Minibinder designs against a cyanobacterial Rho-binding antiterminator

Target, the Rho-binding antiterminator from Cyanobacteriota: MDKYILVDCGFHDELEALATLRQSCRIVYRNAAGESVEIEGLIVDVYAANQADFLRMNNGIEIRLDKLVSVNDKQISFCTD

Starting binder: SRLRRLQTEVIQSLMAKIKNSPSLKEIIEAIENRAEEVRRTSRSKAVLLALIQAASTWGSKVLARRKRHEERKKQQQQ

In silico complex, binder last:
């Protein structure tokens, strides 16, 4: 059971802004093997499913938001409340 | 482009304003106030519509997510 941890609202709002403005961004995330992966591209959607939040890149990659490490060198932060 | 920069400025302004204002009421008010400012200061109808569309798209996604977050917190506290 892989419990989803809520991402900070401000960080999430920034992801929505990148998607809405179609701004290319550099994303580092952890894949299923636990490895850090860096990609660059467009976020085409930020969405909710299965009690978690995800983003989808223009190349088809989907990332659960709590697996992010950084976006444009801004480190992920999590909701504490 | 110039329009893209204006759209970015509108969204960045909203994002900064709501960063420390977590209530849904404050977020709705910030979005509405910004839309009114855009209506008063727009130089053309095409620019006005493009700015309203960007702010509305971004704002509706933000509001939906924050409403979902608030609902989940209430369910967990019952």
């Amino acid at each position: 059971m892989d419990k989803y941890i809520l991402v900070d609202c401000g960080f999430h709002d920034e992801l929505e802004a990148l998607a809405t403005l179609r701004q290319s961004c550099r994303i580092v995330y952890r894949n299923a093997a636990g490895e850090s992966v860096e990609i660059e591209g467009l976020i085409v959607d930020v969405y909710a499913a299965n009690q978690a939040d995800f983003l989808r890149m223009n190349n088809g990659i989907e990332i659960r938001l709590d697996k992010l490490v950084s976006v444009n060198d801004k480190q992920i932060s999590f909701c504490t409340d | 482009s110039r329009l893209r920069r204006l759209q970015t400025e509108v969204i960045q302004s909203l994002m900064a304003k709501i960063k420390n204002s977590p209530s849904l009421k404050e977020i709705i008010e910030a979005i509405e106030n910004r839309a009114e400012e855009v209506r008063r200061t727009s130089r053309s109808k095409a620019v006005l519509l493009a700015l309203i569309q960007a702010a509305s798209t971004w704002g509706s996604k933000v509001l939906a997510r924050r409403k979902r977050h608030e609902e989940r917190k209430k369910q967990q506290q019952q």

Nothing was measured in a lab: all structures were computed, and each effect was judged from the predicted interface.

The first round combined I11→W and T57→N, which were predicted to make the binder far less potent than the starting design. I11, in the binder's first helix, had rested against target L21, and T57, in its third helix, against target T20. The variant could not be placed on the target with confidence. Tryptophan may have been too bulky, or asparagine a poor substitute for threonine's partly nonpolar surface, but the two effects could not be separated.

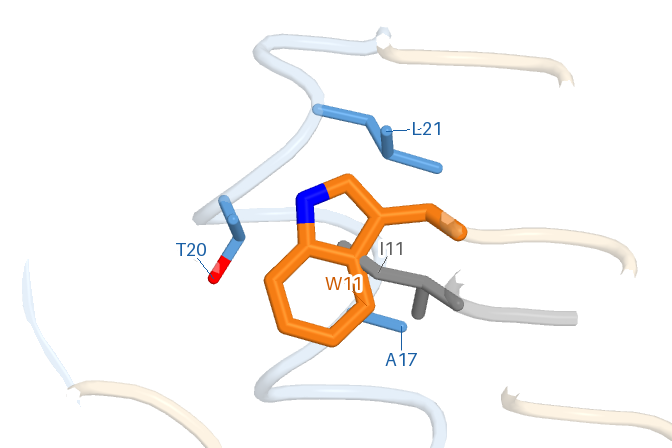
I11→W near target A17, T20 and L21, with the old side chain in gray, the new one in orange and target residues in blue. Throughout, dashed lines are the polar contacts of just the one model drawn; only those that persist from model to model count as bonds in the text.

When T8→I and V62→N were introduced into the starting design, the modelled complex was much weaker. Binder T8 had touched target L21, and V62 had lain against target D13. No reliable arrangement emerged. Isoleucine would ordinarily suit a leucine neighbor, which casts some suspicion on the polar asparagine, a poor helix former, though neither was tested alone.

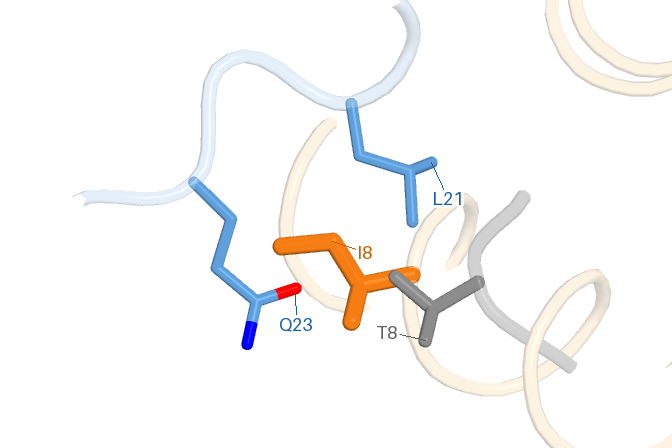
T8→I beside target L21 and Q23.

With W58→M and K73→R, predicted binding was severely compromised. Binder K73 had no lasting contact, whereas W58 spread across target D13, E16, A17 and T20 and hydrogen-bonded to the backbone of D13. The binder's position became uncertain. Methionine has neither the broad ring nor its NH donor, making it the likelier cause.

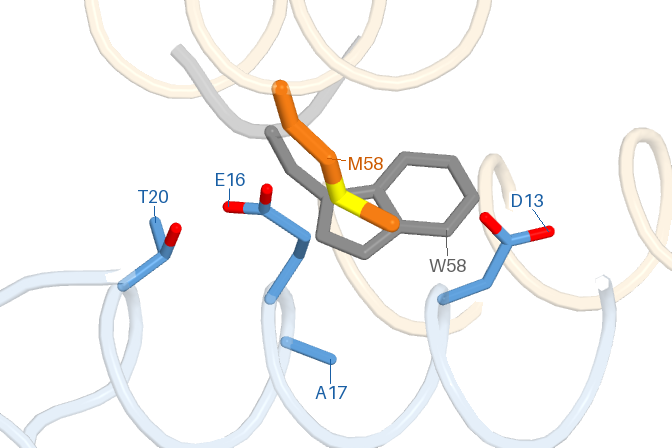
W58→M with target D13, E16, A17 and T20.

The computed outcome of M15→Q with K73→D was a large loss. M15, in the binder's first helix, had covered target D13, E14 and A17, and the variant had no dependable binding mode. Glutamine may have removed useful nonpolar surface, while aspartate reversed a charge on a binder facing an acidic target patch. Either could have mattered.

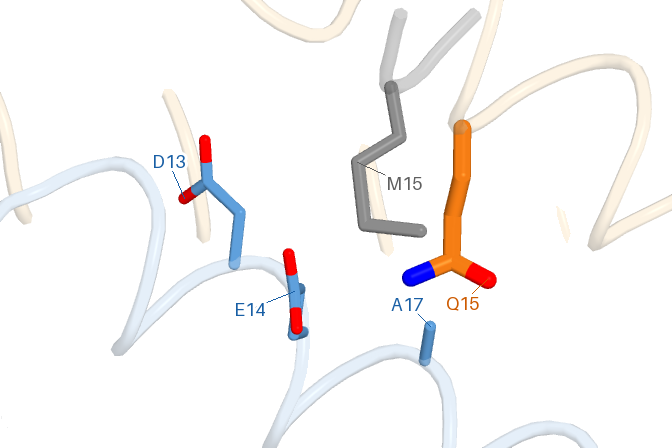
M15→Q with target D13, E14 and A17.

Predicted affinity after R65→V and R68→F stood below that of the starting design. Binder R65 had lain along target C9 and H12, hydrogen-bonded to H12 and the C9 backbone, and formed a salt bridge with D13. Valine kept only a nonpolar touch on H12. Phenylalanine met target A48, as R68 had, so the polar contacts lost at position 65 were the more visible explanation.

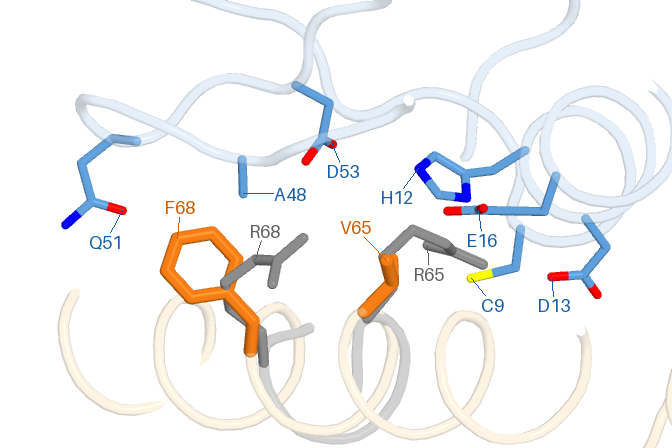
R65→V and R68→F among target C9, H12, D13, E16, A48, Q51 and D53.

With N20→D and K61→R, the modelled interaction was essentially unaffected, and the starting design was retained. Binder position 20, in a loop, had no regular contact with either side chain. Arginine at 61 preserved lysine's salt bridge to target D45 and hydrogen bond to the V46 backbone, and turned a packing contact with E16 into a salt bridge. The two basic residues appeared to do much the same job.

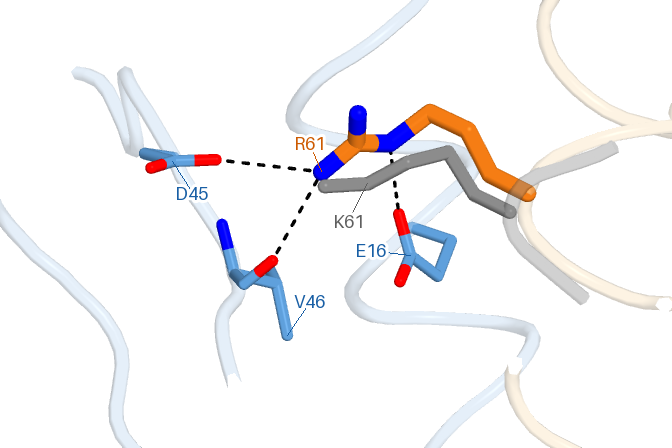
K61→R with target E16, D45 and V46.

W58→K, made alone, was predicted to leave the binder far less potent than the starting design, and it no longer docked convincingly. This round isolated the tryptophan's importance. Although target D13 and E16 are acidic, a positive charge apparently could not replace a flat ring that covered the target helix and donated a hydrogen bond to its backbone.

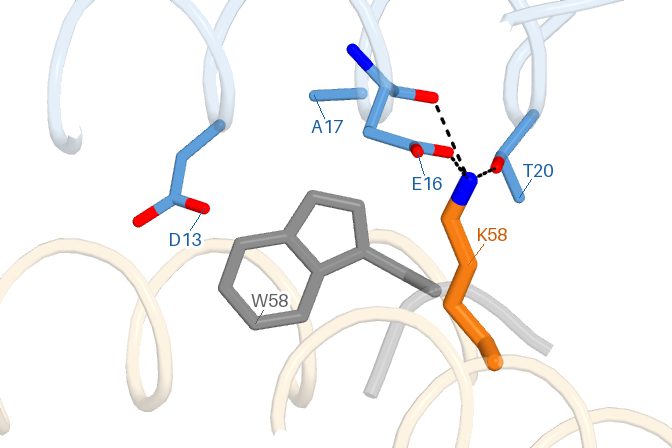
W58→K with target D13, E16, A17 and T20.

When R68→V and R72→P were introduced, the predicted complex was weaker. These arginines, late in the binder's third helix, had reached target A48 and Q51 respectively, and neither replacement held a contact. Valine was probably too short, and proline, which lacks a backbone NH, may also have disrupted the helix.

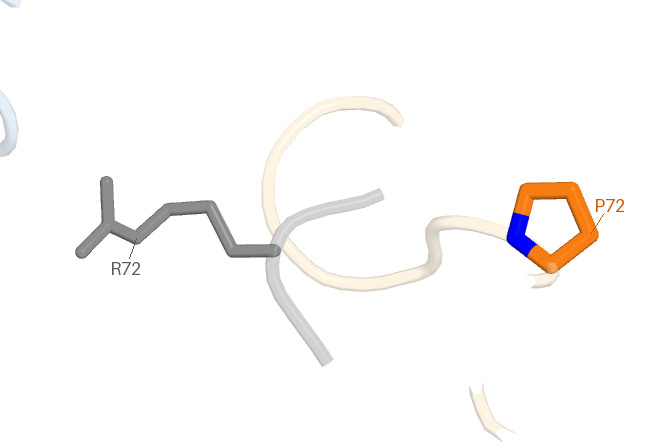
R72→P, with the old binder overlaid on the new pose and no target residue near enough to be drawn.

With E26→M, predicted binding improved, and this variant became the best design so far. The glutamate, in the binder's second helix, had made no stable contact, but methionine settled against target A17 and L18. The binder also shifted: its S23 met target D13 and E14 and its I27 met A17, while T8 and I11 left target L21 and M15 left D13. Exchanging a negative charge for a flexible hydrophobic side chain probably let the second helix take over this surface from the first.

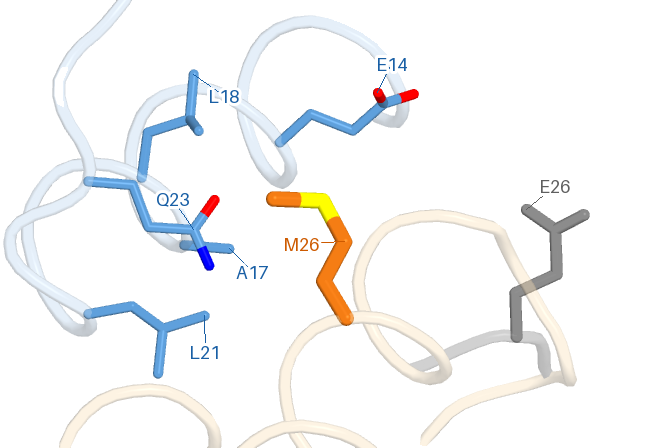
E26→M near target E14, A17, L18, L21 and Q23, with the old binder overlaid on the new pose.

The computed outcome of adding S42→G and R72→M was a further improvement, and both were carried forward. In the shifted pose, binder R72 had touched target L6 and formed a salt bridge with D53. Methionine gave up that bridge but lay against L6 and Q51, while binder H69 lost contact with target C9. A nonpolar side chain plausibly suited the leucine better. Loop position 42 stayed away from the target, although an indirect contribution from glycine could not be excluded.

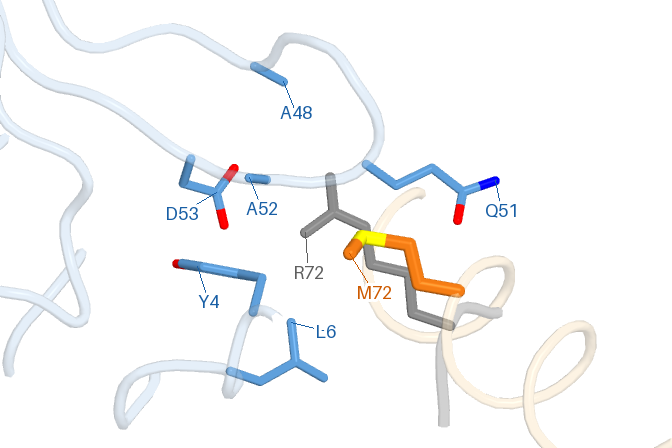
R72→M among target Y4, L6, A48, Q51, A52 and D53.

Predicted affinity after K61→R, now made alone, stood level with that of the best design so far, so lysine stayed. Both side chains formed a salt bridge with target E16. Arginine added a hydrogen bond to the target's V46 backbone, but binder R65 lost its hydrogen bond to target H12, perhaps offsetting the gain.

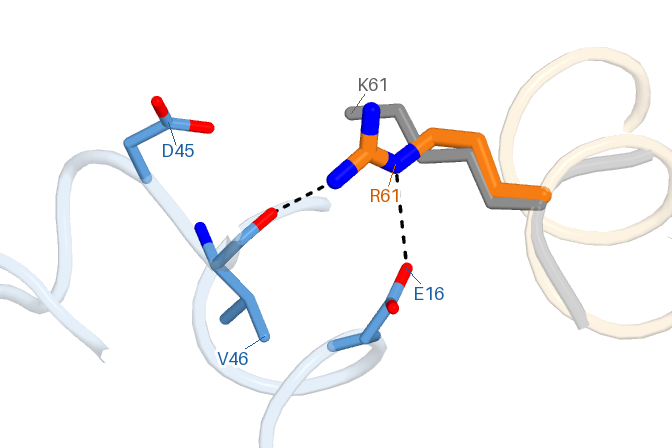
K61→R with target E16, D45 and V46.

When A55→G accompanied K61→R, the modelled interaction was again about the same, and neither was kept. Binder position 55 only grazed target T20, with or without its methyl group. Arginine formed salt bridges with target E16 and D45 and a hydrogen bond to the V46 backbone. These extra polar contacts brought no evident benefit, possibly because they replaced equally good interactions with water.

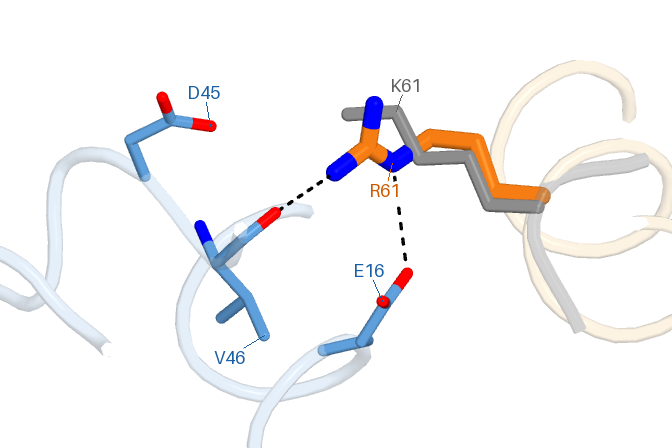
K61→R alongside target E16, D45 and V46.

A30→Y with V62→I was predicted to make the binder less potent than the best design so far. Tyrosine kept the alanine's contact with target L21 and added packing and a hydrogen bond with Q23. Isoleucine kept the valine's contact with target D13 and extended to E16. However, binder M26 lost target A17, suggesting that the added bulk disturbed the fit of the second helix.

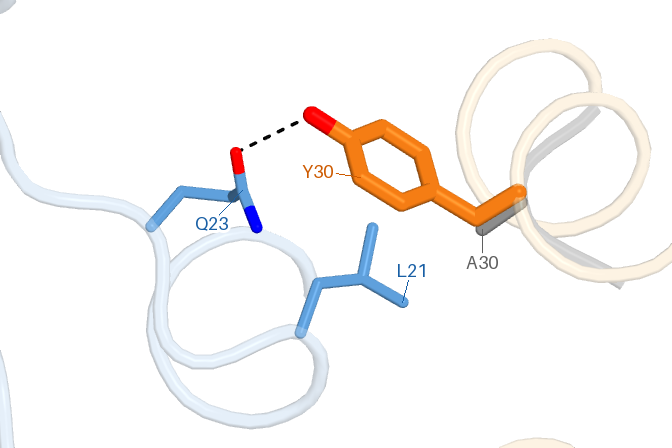
A30→Y beside target L21 and Q23.

When S23→N and R65→A were introduced, the computed complex was weaker. Binder S23 had sat against target D13 and E14; asparagine kept E14 and hydrogen-bonded to the G10 backbone. Alanine at 65 merely brushed target H12, losing the arginine's hydrogen bonds and its salt bridge to D13. Binder K61 gained contacts with target D45 and V46, and H69 with H12, but M26 came away from target L18. Either replacement could have been responsible.

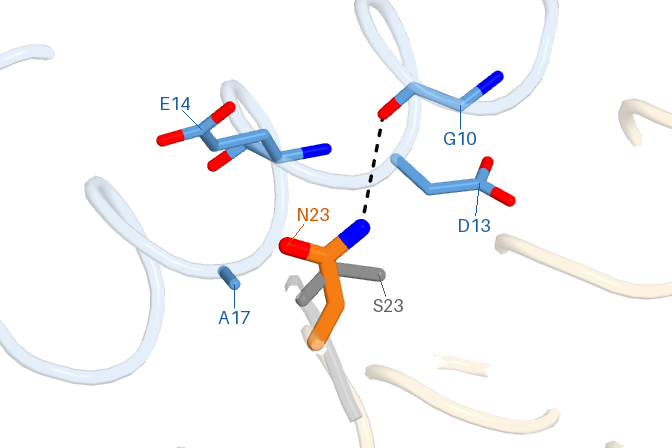
S23→N with target G10, D13, E14 and A17.

With S23→K and Q75→N, predicted binding was badly compromised. The lysine formed a salt bridge with target E14 but also came close to the like charge of target K74, and binder M26 lost both A17 and L18. At binder position 75, the shorter asparagine dropped glutamine's hydrogen bond to target Q51. A long side chain at 23 may have pried the second helix away, costing more than the salt bridge returned.

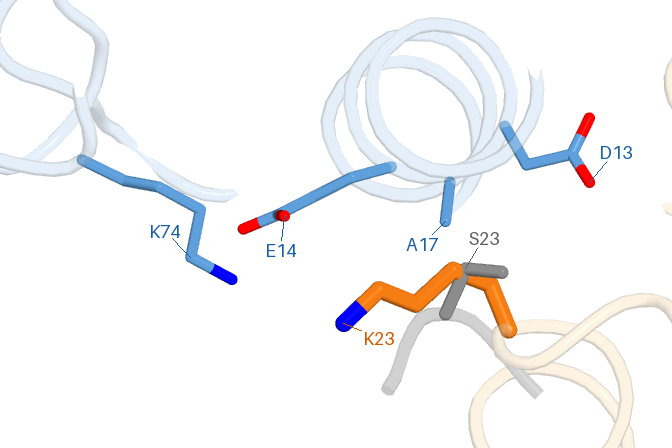
S23→K with target D13, E14, A17 and K74.

The predicted outcome of S23→A with R65→N was an improvement, and the pair joined the best design so far. Alanine kept the contacts with target D13 and E14, while binder P22 gained E14 and H69 regained target C9. Asparagine gave up the arginine's contacts with C9 and D13 but still touched and hydrogen-bonded to target H12, a bond that valine and alanine could not make. A small, helix-favoring residue at 23 and a polar partner for H12 were both plausible contributors, though neither was isolated.

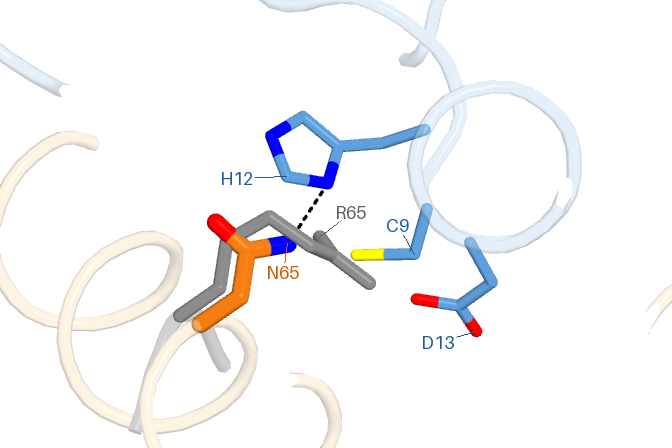
R65→N with target C9, H12 and D13.

Predicted affinity after A55→D and R66→D stood far below that of the best design so far, and no trustworthy pose remained. Binder A55 had only skimmed target T20, and R66 target D13, so lost contacts explained little. Two new negative charges facing an acidic target helix may have been repelled, and aspartate could also have destabilized the binder's own helix.

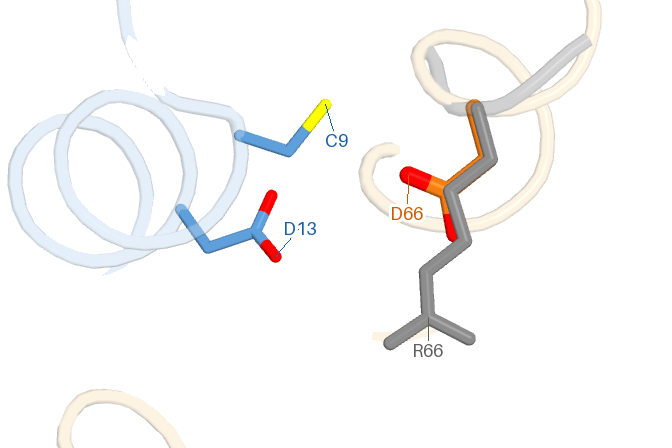
R66→D near target C9 and D13.

With M26→E and W58→L, the modelled interaction suffered greatly, and both were discarded. The binder could not be confidently positioned. Glutamate undid the replacement that had brought position 26 onto target A17 and L18, while leucine lacked the ring that covered target E16, A17 and T20 and hydrogen-bonded to the D13 backbone. Earlier rounds suggested that both changes were costly.

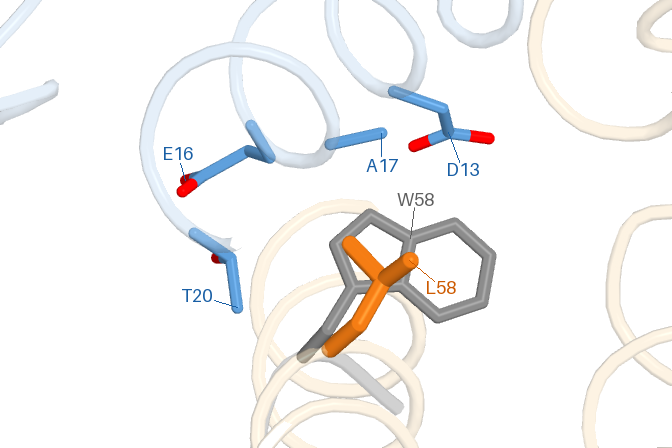
W58→L with target D13, E16, A17 and T20.

The best design overall carried S23→A, E26→M, S42→G, R65→N and R72→M. It had a confidently modelled interface and was predicted to bind far better than the starting design.

Its sequence: SRLRRLQTEVIQSLMAKIKNSPALKMIIEAIENRAEEVRRTGRSKAVLLALIQAASTWGSKVLANRKRHEEMKKQQQQ

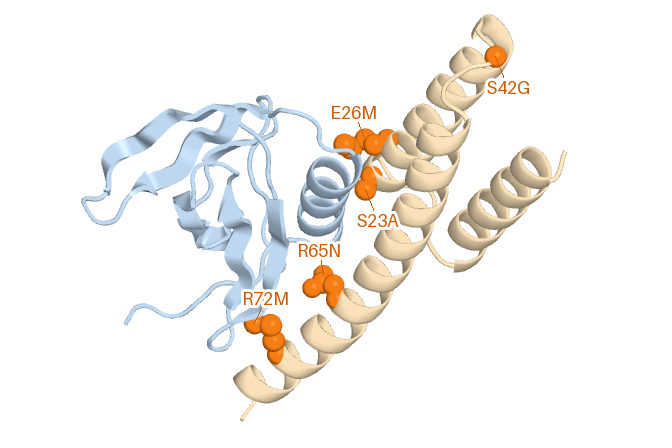
The whole final complex, with the target in pale blue, the binder in pale orange and side chains that differ from the start as orange spheres.

The predictions favored a binder that gripped the target helix from H12 to L21 with its second and third helices. The clearest requirements were tryptophan at binder position 58, over target E16, A17 and T20 and bonded to the D13 backbone, and a hydrophobic residue such as methionine at 26, against target A17 and L18. Binder I27 and A30 covered target L21. Small side chains appeared to suit position 23, beside target D13 and E14, and the compact A30 and V62 fared better than a bulkier pair.

Along the third helix, the predictions accepted lysine or arginine at 61, near target E16, and favored designs with a hydrogen-bonding partner for target H12 at 65. Farther along, binder R68 met target A48 and D53, while H69, M72 and K73 gathered around target L6, where methionine at 72 appeared suitable. They argued against replacing W58, adding acidic residues near target D13, putting proline in the third helix, or accepting new polar contacts that came at the expense of M26's packing.